Nanobody substitutions against a β-sheet surface of osmotically inducible protein C

The site on bacterial osmotically inducible protein C poses an awkward chemical problem. It is a run of β-strands where a few isoleucines lie among acidic, basic and amide side chains, so a binder must cover hydrophobic surface without burying unpartnered charges. All structures and binding effects described here were computed, not measured.

Target sequence: MKAKIIRQDGMTFKAEIGNHQLTVDAAEKFGGKNLGPSPKELLLPALGGCTGMDVVSILEKMKVTDFALTIEVEAETADEHPKVLNRINIIYTFKGKDLPEDKIHKAVNLSQEKYCGVSAMYSKTAKIDYQIILENDVDNKTD

Starting nanobody: DVQLVESGGGLVQPGGSLRLSCAASESSISGSLMAWYRQGPGEQRELVAVIFSDGSARYADSVKGRFTISRDNAKNMVYLLMSNLRPEDTAVYYCNQGKGDPWGQGTQVTVSS

Predicted complex (target, then binder):
């Protein structure tokens, strides 16, 4: 895999990744124009996307396809330089009808423990935790 | 390393309310996701609620609409307001930054009919 990162203006860079593009920039308080996420922020969607695709693929093989999935990734940085990510929390929220809890937990566990290369790489410098939330459509009312 | 102490548990009647507190010391929790977990008799510890550093919250389906997680970063505190309590909510409640971190003593909540 290869990426080309091309300075545009100021601290704005365009990243070319295969046939795809994205922009990174600094926040205005750091002298940027805030035209895209900061480079370190890109680590979060890389992780969420990698594990999300694993989970969808594993669940499809288990014949579980009727669900919505949102993945929220929050990270903390070290207090001292280099300010690496030292803690990452991943929250998987599934929404649907009669969600199969055992299969969902198995798919998420397999992604995190075996298949997600991004999680494996990040875990060398950060403590990674994850949680699963199931929101079943049938009982969304307060009794 | 942050130190977390749970409190506010007790005996309460069905339909009652309790407010749990999680006092953090030694480090600030203002940039951290925080969570409440519970463990009933003979059961595995389960997630109850999470609160992100920006104050947004997510809840386990079993407590949604009855429990409210909140935080006070200035006081280094996390709270769990539990309403309309049921016998099934009986458990030891723990707060933590992640399930891979050490667990405290927790606080016992008993809902007795």

Numbering is sequential along each chain, not an antibody scheme. Substitutions always refer to the binder, and each candidate was made from, and compared with, the best design so far.

1. G31L/F52Y/K99F changed all three CDRs. Gly31 had grazed target Glu74 and Glu76, Phe52 had packed against target Glu72, Glu74 and Ile91, and Lys99 had hydrogen-bonded to target Asp129 and Tyr130. The bottom line was much poorer predicted binding. No reliable pose emerged, so the cause could not be located.

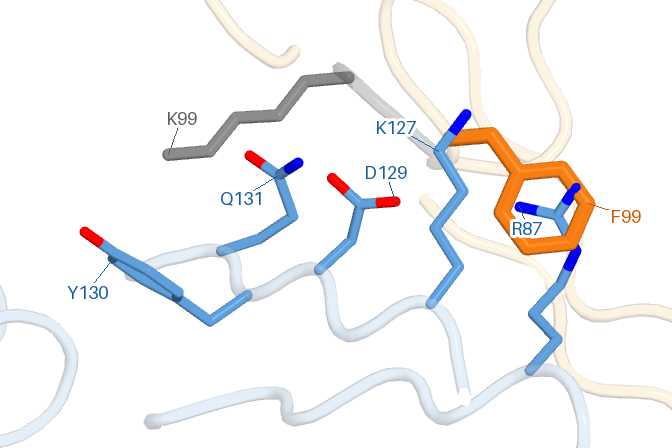
K99F overlaid on the earlier pose near target Asp129 and Tyr130, with the old side chain gray, the new one orange and target residues blue. In every panel, a dashed line is a polar contact in that particular model; a bond that most other predictions lack is treated as absent in the text.

2. V50T/R58P/G98N replaced Arg58, which had paired with target Glu72 and lain against Ile133, and two marginal contacts, Val50 near target Ile91 and Gly98 near Arg87, Asn89 and Asp129. The combination was predicted to strongly disfavor complex formation. It had no dependable pose. Proline cannot supply that salt bridge and may also have distorted the binder's strand.

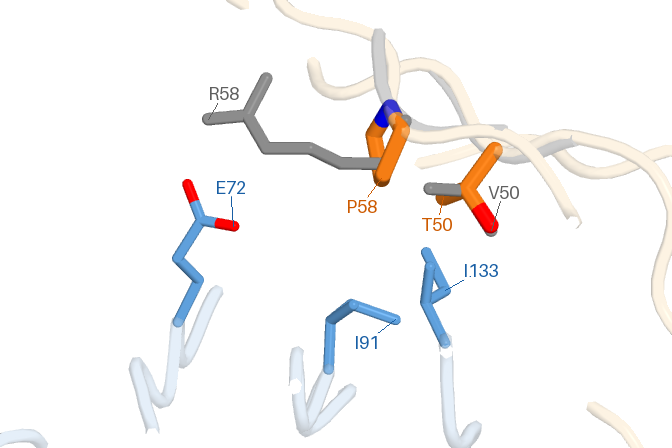
R58P and V50T overlaid on the earlier pose near target Glu72, Ile91 and Ile133.

3. G31F/G100S replaced two glycines, the first at the fringe near target Glu74 and Glu76, the second bonded through its backbone to target Lys127 and Asp129. The change increased predicted affinity, and this became the best design so far. Phe31 only brushed Glu76, while Ser100 bonded to Asp129 through both backbone and side chain. A small hydroxyl suits an exposed carboxylate, though neither substitution was tested alone.

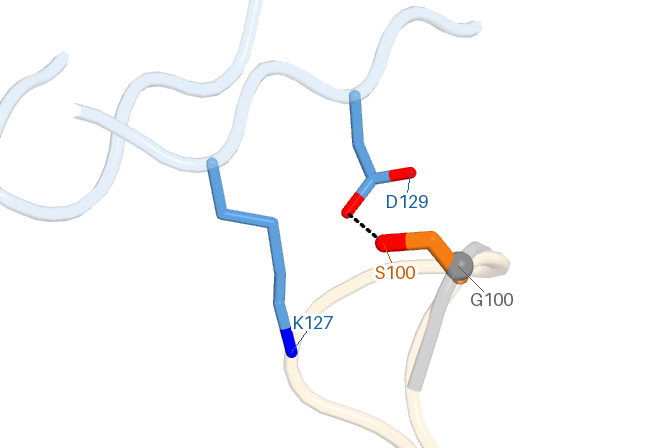
G100S beside target Lys127 and Asp129.

4. F52L/K99S/S100R altered the ring lying on target Glu72, Glu74 and Ile91, the lysine bonded to the backbone of target Tyr130, and the serine holding target Asp129. The prediction flagged a large affinity loss. No trustworthy pose was found. Leucine may have covered the sheet less well than a flat ring, and any attraction between binder Arg100 and Asp129 did not rescue the combination.

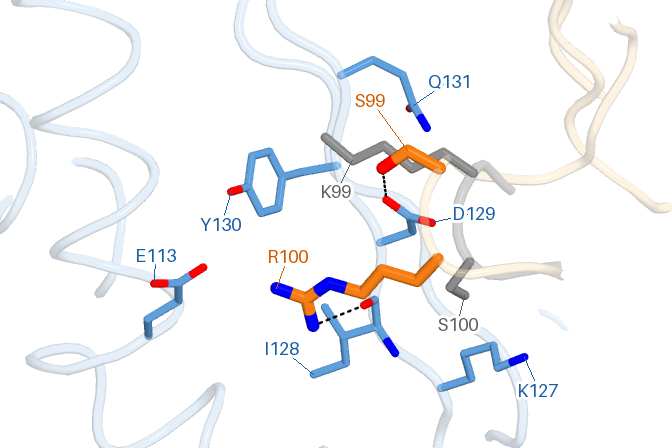
S100R and K99S near target Lys127, Asp129 and Tyr130.

5. S32T/S100W exchanged two serines, hydrogen-bonded to target Glu76 and Asp129 respectively. Modelled binding came out much poorer. The binder could not be placed with confidence. Threonine retains a hydroxyl, so the bulky indole at this polar edge was the more obvious suspect.

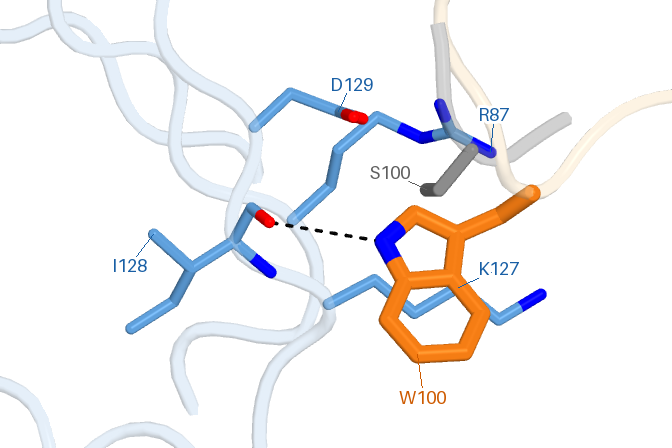
S100W near target Arg87, Lys127 and Asp129.

6. F31V/S32N/S100D changed the same serines, along with Phe31, which had skimmed target Glu76. These substitutions were expected to work heavily against complex formation. Val31 and Asn32 made only glancing contacts, binder Gln97 lost its backbone bond to target Asn89, and Asp100 sat close to target Asp129. Trading hydrogen bonds for charge repulsion plausibly contributed.

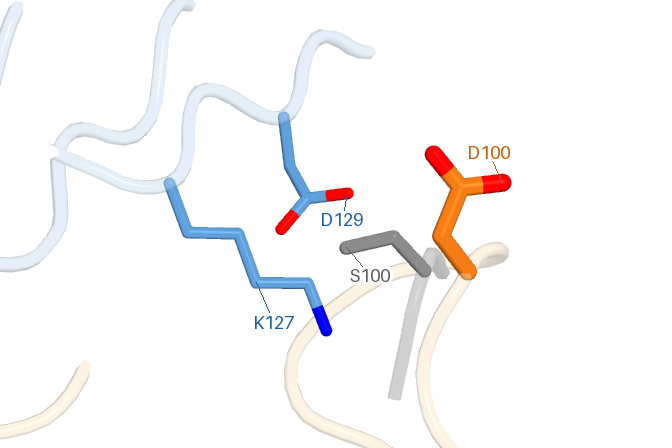
S100D beside target Lys127 and Asp129.

7. R58K/K99L replaced the arginine on target Glu72 and Ile133 and the lysine bonded to target Tyr130. Predicted affinity fell sharply. Lys58 kept both contacts, and Leu99 packed across the target from Asn89 and Ile91 to Gln131. However, binder Leu33 lost its packing on Asn89 and Ile91, and binder Tyr37 its packing on Gln131. The new leucine seemed to compete for surface that was already covered.

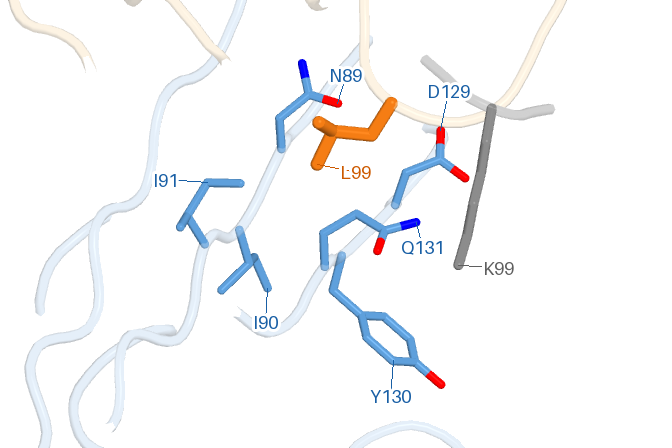
K99L near target Asn89, Ile91 and Gln131, with the old binder overlaid on the new pose.

8. F31G/Q97R removed the ring near target Glu76 and replaced Gln97, which had packed on target Arg87 and bonded through its backbone to Asn89. The model suggested little change in affinity, and the candidate was not kept. Arg97 faced the like charge of Arg87, and binder Asp101 lost its salt bridge to target Lys127. New bonds from binder Lys99 to target Asp129 and Ser100 to Arg87 may have compensated, as may Asp101's escape from repulsion by Asp129.

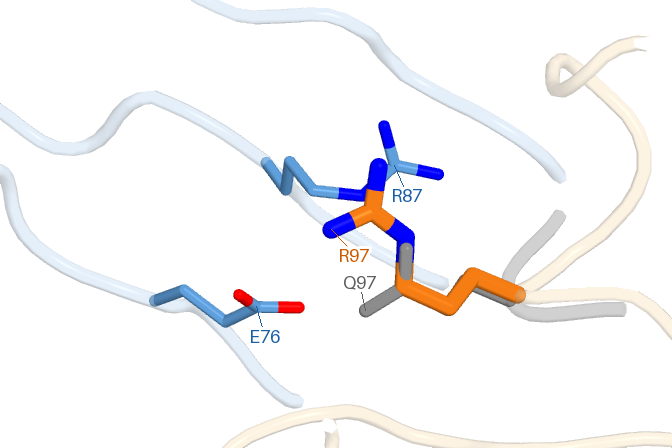
Q97R near target Glu76 and Arg87.

9. L33V/R58V/G98K shortened Leu33, which had packed on target Asn89 and Ile91 and made a backbone bond to Glu74. It also replaced Arg58, the partner of target Glu72, and Gly98, just touching target Arg87, Asn89 and Asp129. The net result was far weaker predicted binding. No convincing pose remained, perhaps because packing and a salt bridge were sacrificed together.

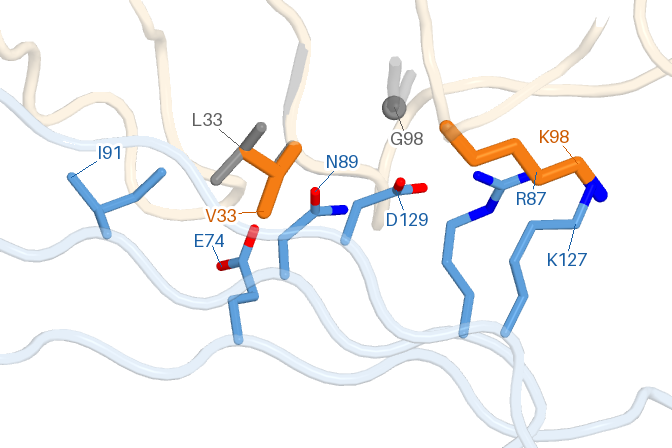
L33V and G98K overlaid on the earlier pose near target Arg87, Asn89 and Ile91.

10. S32L/S53K removed the hydroxyls bonded to target Glu76 and Glu74. The pair was predicted to make the complex much less favorable. The pose shifted, Leu32 lay along target Glu74 to Glu76, and Lys53 kept only the backbone bond to Glu74, forming no salt bridge. Binder Gln97 lost its hold on target Arg87 and Asn89. These glutamates seemed better served by short hydrogen-bond donors.

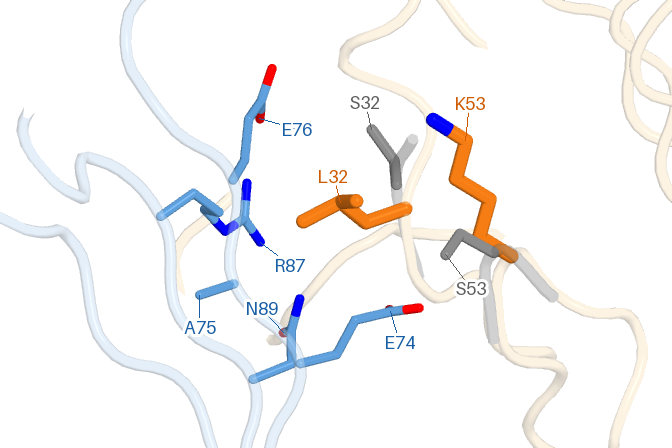
S32L and S53K near target Glu74, Ala75 and Glu76.

11. S100P/D101Y changed the serine bonded to target Asp129 and the aspartate that had bridged target Arg87 and Lys127 while sitting close to Asp129. Computed affinity decreased greatly. There was no reliable pose to inspect, but proline lacks both the backbone NH and the hydroxyl that serine can offer a carboxylate.

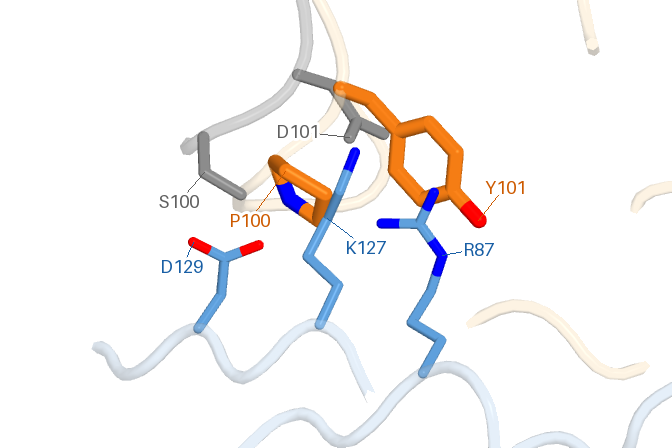
D101Y and S100P overlaid on the earlier pose near target Arg87, Lys127 and Asp129.

12. K99T/S100N/D101G replaced consecutive CDR3 residues that had engaged target Tyr130, Asp129, and Arg87 with Lys127, respectively. The prediction flagged an affinity gain, making this the best design so far. The pose shifted, and Thr99 hydrogen-bonded to target Asp129, Gln131 and the backbone of Tyr130, against which it also packed. Asn100 and Gly101 had no steady contacts. Binder Phe31 now packed on target Glu76 and made a backbone bond to Asn89, while binder Ser32 and Leu33 lost their bonds to Glu76 and Glu74. Close hydrogen bonding along the strand may have outweighed the lost salt bridges, although the credit belonged to the set.

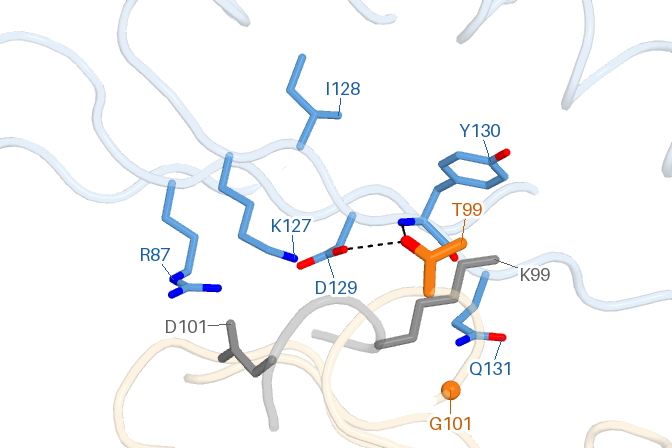
K99T and D101G near target Arg87, Lys127, Asp129, Tyr130 and Gln131.

13. S32N/G98D altered Ser32, now loosely against target Arg87 and Asn89, and Gly98, whose backbone now bonded to target Gln131. On balance, predicted binding was far poorer. No credible pose was obtained. A carboxylate at binder position 98 may have crowded the strand or repelled target Asp129.

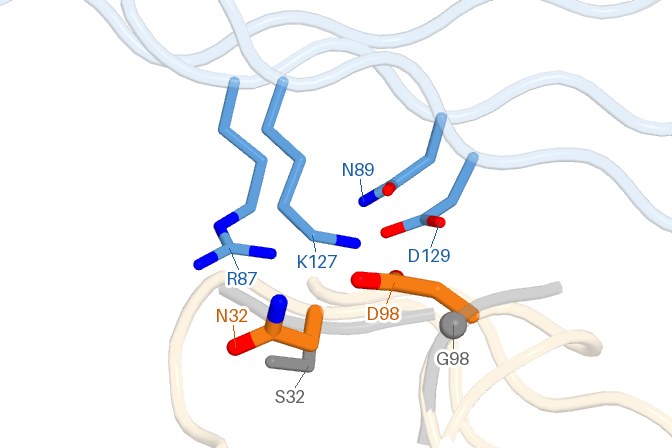
G98D and S32N overlaid on the earlier pose near target Arg87, Asn89 and Asp129.

14. D54N/Y59L/T99H neutralized an aspartate close to target Glu74, replaced a tyrosine grazing target Ile133, and exchanged the threonine bonded along target Asp129 to Gln131. The model expected this to disfavor complex formation. Asn54 and Leu59 made only faint contacts. His99 held Tyr130 and reached target Asn109, but lost the bonds to Asp129 and Gln131, which probably cost more than relieving the repulsion gained.

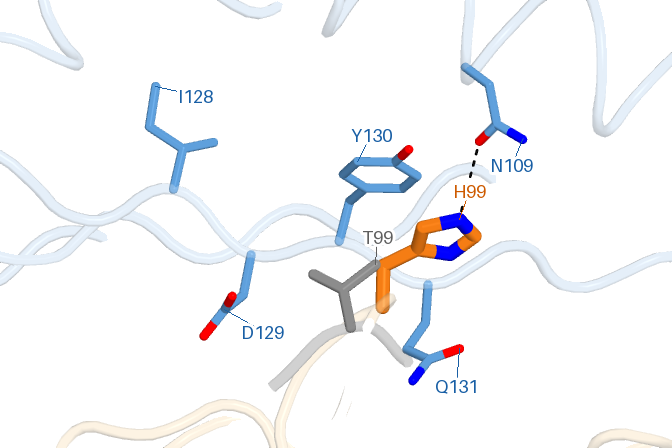
T99H near target Asn109, Asp129, Tyr130 and Gln131.

15. F31W/S32A/D54R enlarged the ring on target Glu76, trimmed the serine near target Arg87 and Asn89, and reversed the charge beside target Glu74. The change lowered predicted affinity. Trp31 added packing on Arg87 and Arg54 formed a salt bridge with Glu76, yet binder Tyr37 lost its packing on target Gln131 and Thr99 its backbone bond there. Peripheral gains apparently came at the center's expense.

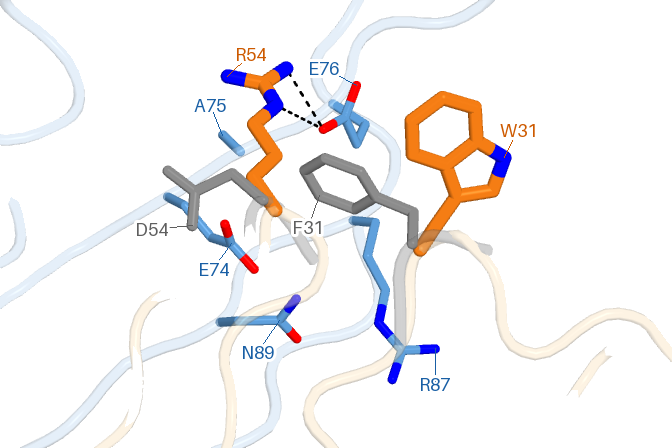
F31W and D54R near target Glu74, Glu76 and Arg87.

16. R58K/N96T changed Arg58, which had paired with target Glu72 and packed on Ile91 and Ile133, and Asn96, at the margin of target Gln131. A large loss of affinity was forecast. Lys58 kept the salt bridge but left Ile91, and Thr96 made no lasting contact. The pose shifted, restoring CDR1's earlier hydrogen bonds while pulling binder Phe31 off target Glu76 and Asn89. As in candidate 7, charge alone may not have replaced arginine's broad, flat end.

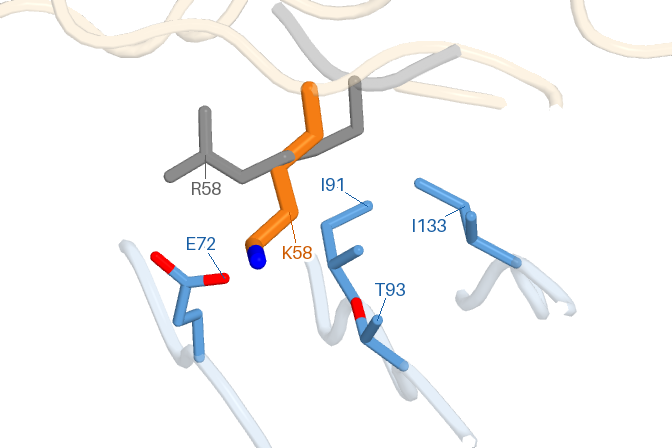
R58K near target Glu72, Ile91 and Ile133.

17. V50K/Y59F/G98N replaced Val50, by now packed on target Ile91, Gln131 and Ile133, together with Tyr59 at the edge of Ile133 and Gly98 bonded to Gln131. The verdict was much weaker modelled binding. No dependable pose emerged. Burying lysine against isoleucines would be costly, and asparagine at binder position 98 may have added to the problem.

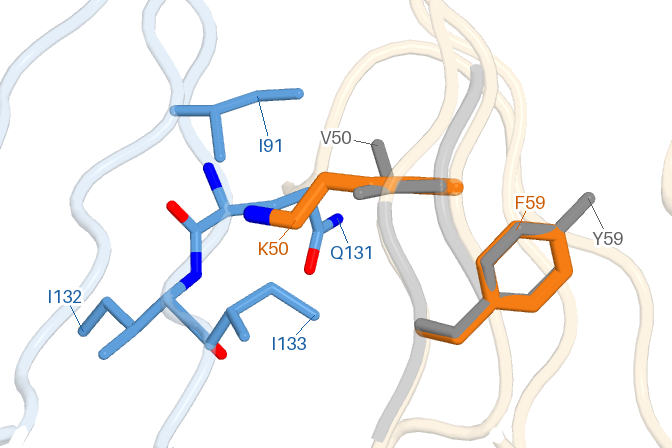
V50K and Y59F overlaid on the earlier pose near target Ile91, Gln131 and Ile133.

18. F31L/Y59W/G98S changed the ring on target Glu76, the tyrosine skimming target Ile133 and the glycine bonded to target Gln131. Complex formation was predicted to be less favorable. Leu31 and Trp59 preserved their predecessors' contacts, but Ser98 lost the Gln131 bond and binder Thr99 lost its backbone bond to target Asp129. Even a small side chain at 98 may have loosened the fit against this strand.

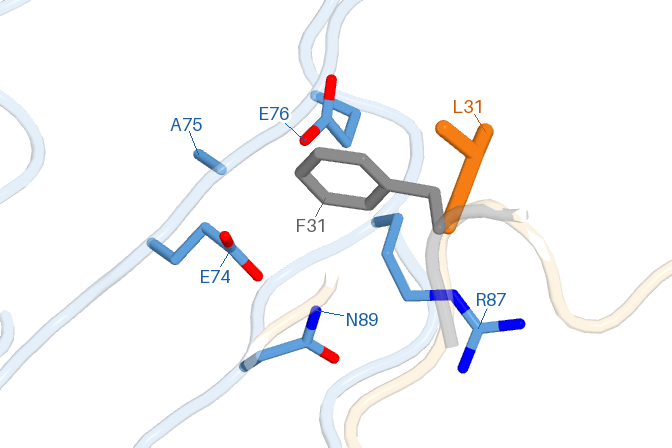
F31L near target Glu76, Arg87 and Asn89.

The overall best was candidate 12, carrying G31F/K99T/G100N/D101G relative to the start. Its predicted binding was far better than that of the starting nanobody, though the modelled interface was only moderately confident.

Final nanobody: DVQLVESGGGLVQPGGSLRLSCAASESSISFSLMAWYRQGPGEQRELVAVIFSDGSARYADSVKGRFTISRDNAKNMVYLLMSNLRPEDTAVYYCNQGTNGPWGQGTQVTVSS

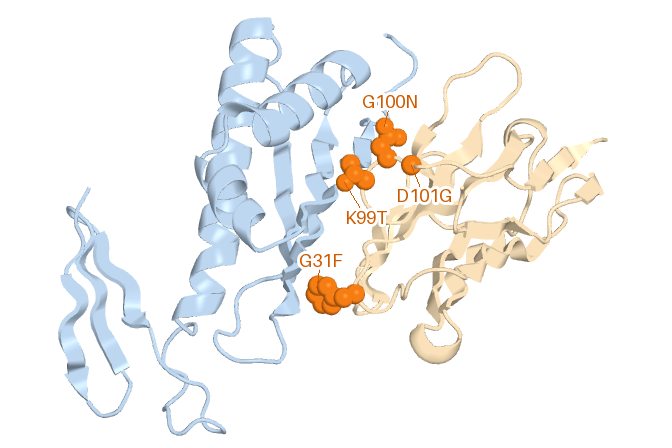
The final complex, with the target pale blue, the binder pale orange and side chains that differ from the start as orange spheres.

The predictions favored a hydrophobic center, with binder Leu33, Leu47, Val50 and Phe52 covering target Ile91 and Ile133 between them, and binder Tyr37 holding target Gln131. Alongside it, they favored glycine at binder position 98 and threonine at 99, hydrogen-bonded along target Asp129 to Gln131. At the acidic rim, the preferred design placed binder Arg58 on Glu72, Ser53 on Glu74, Phe31 on Glu76, and Lys64 on Glu135.

Because substitutions always came in groups, the cautions are inferences. The predictions argued against any side chain at binder position 98, a charge at 50, replacing Phe52 or Arg58, bulky residues at 99, and bulk, proline or a negative charge at 100. Extra packing or a new salt bridge did not improve predicted binding when the central contacts with target Gln131 loosened along with it.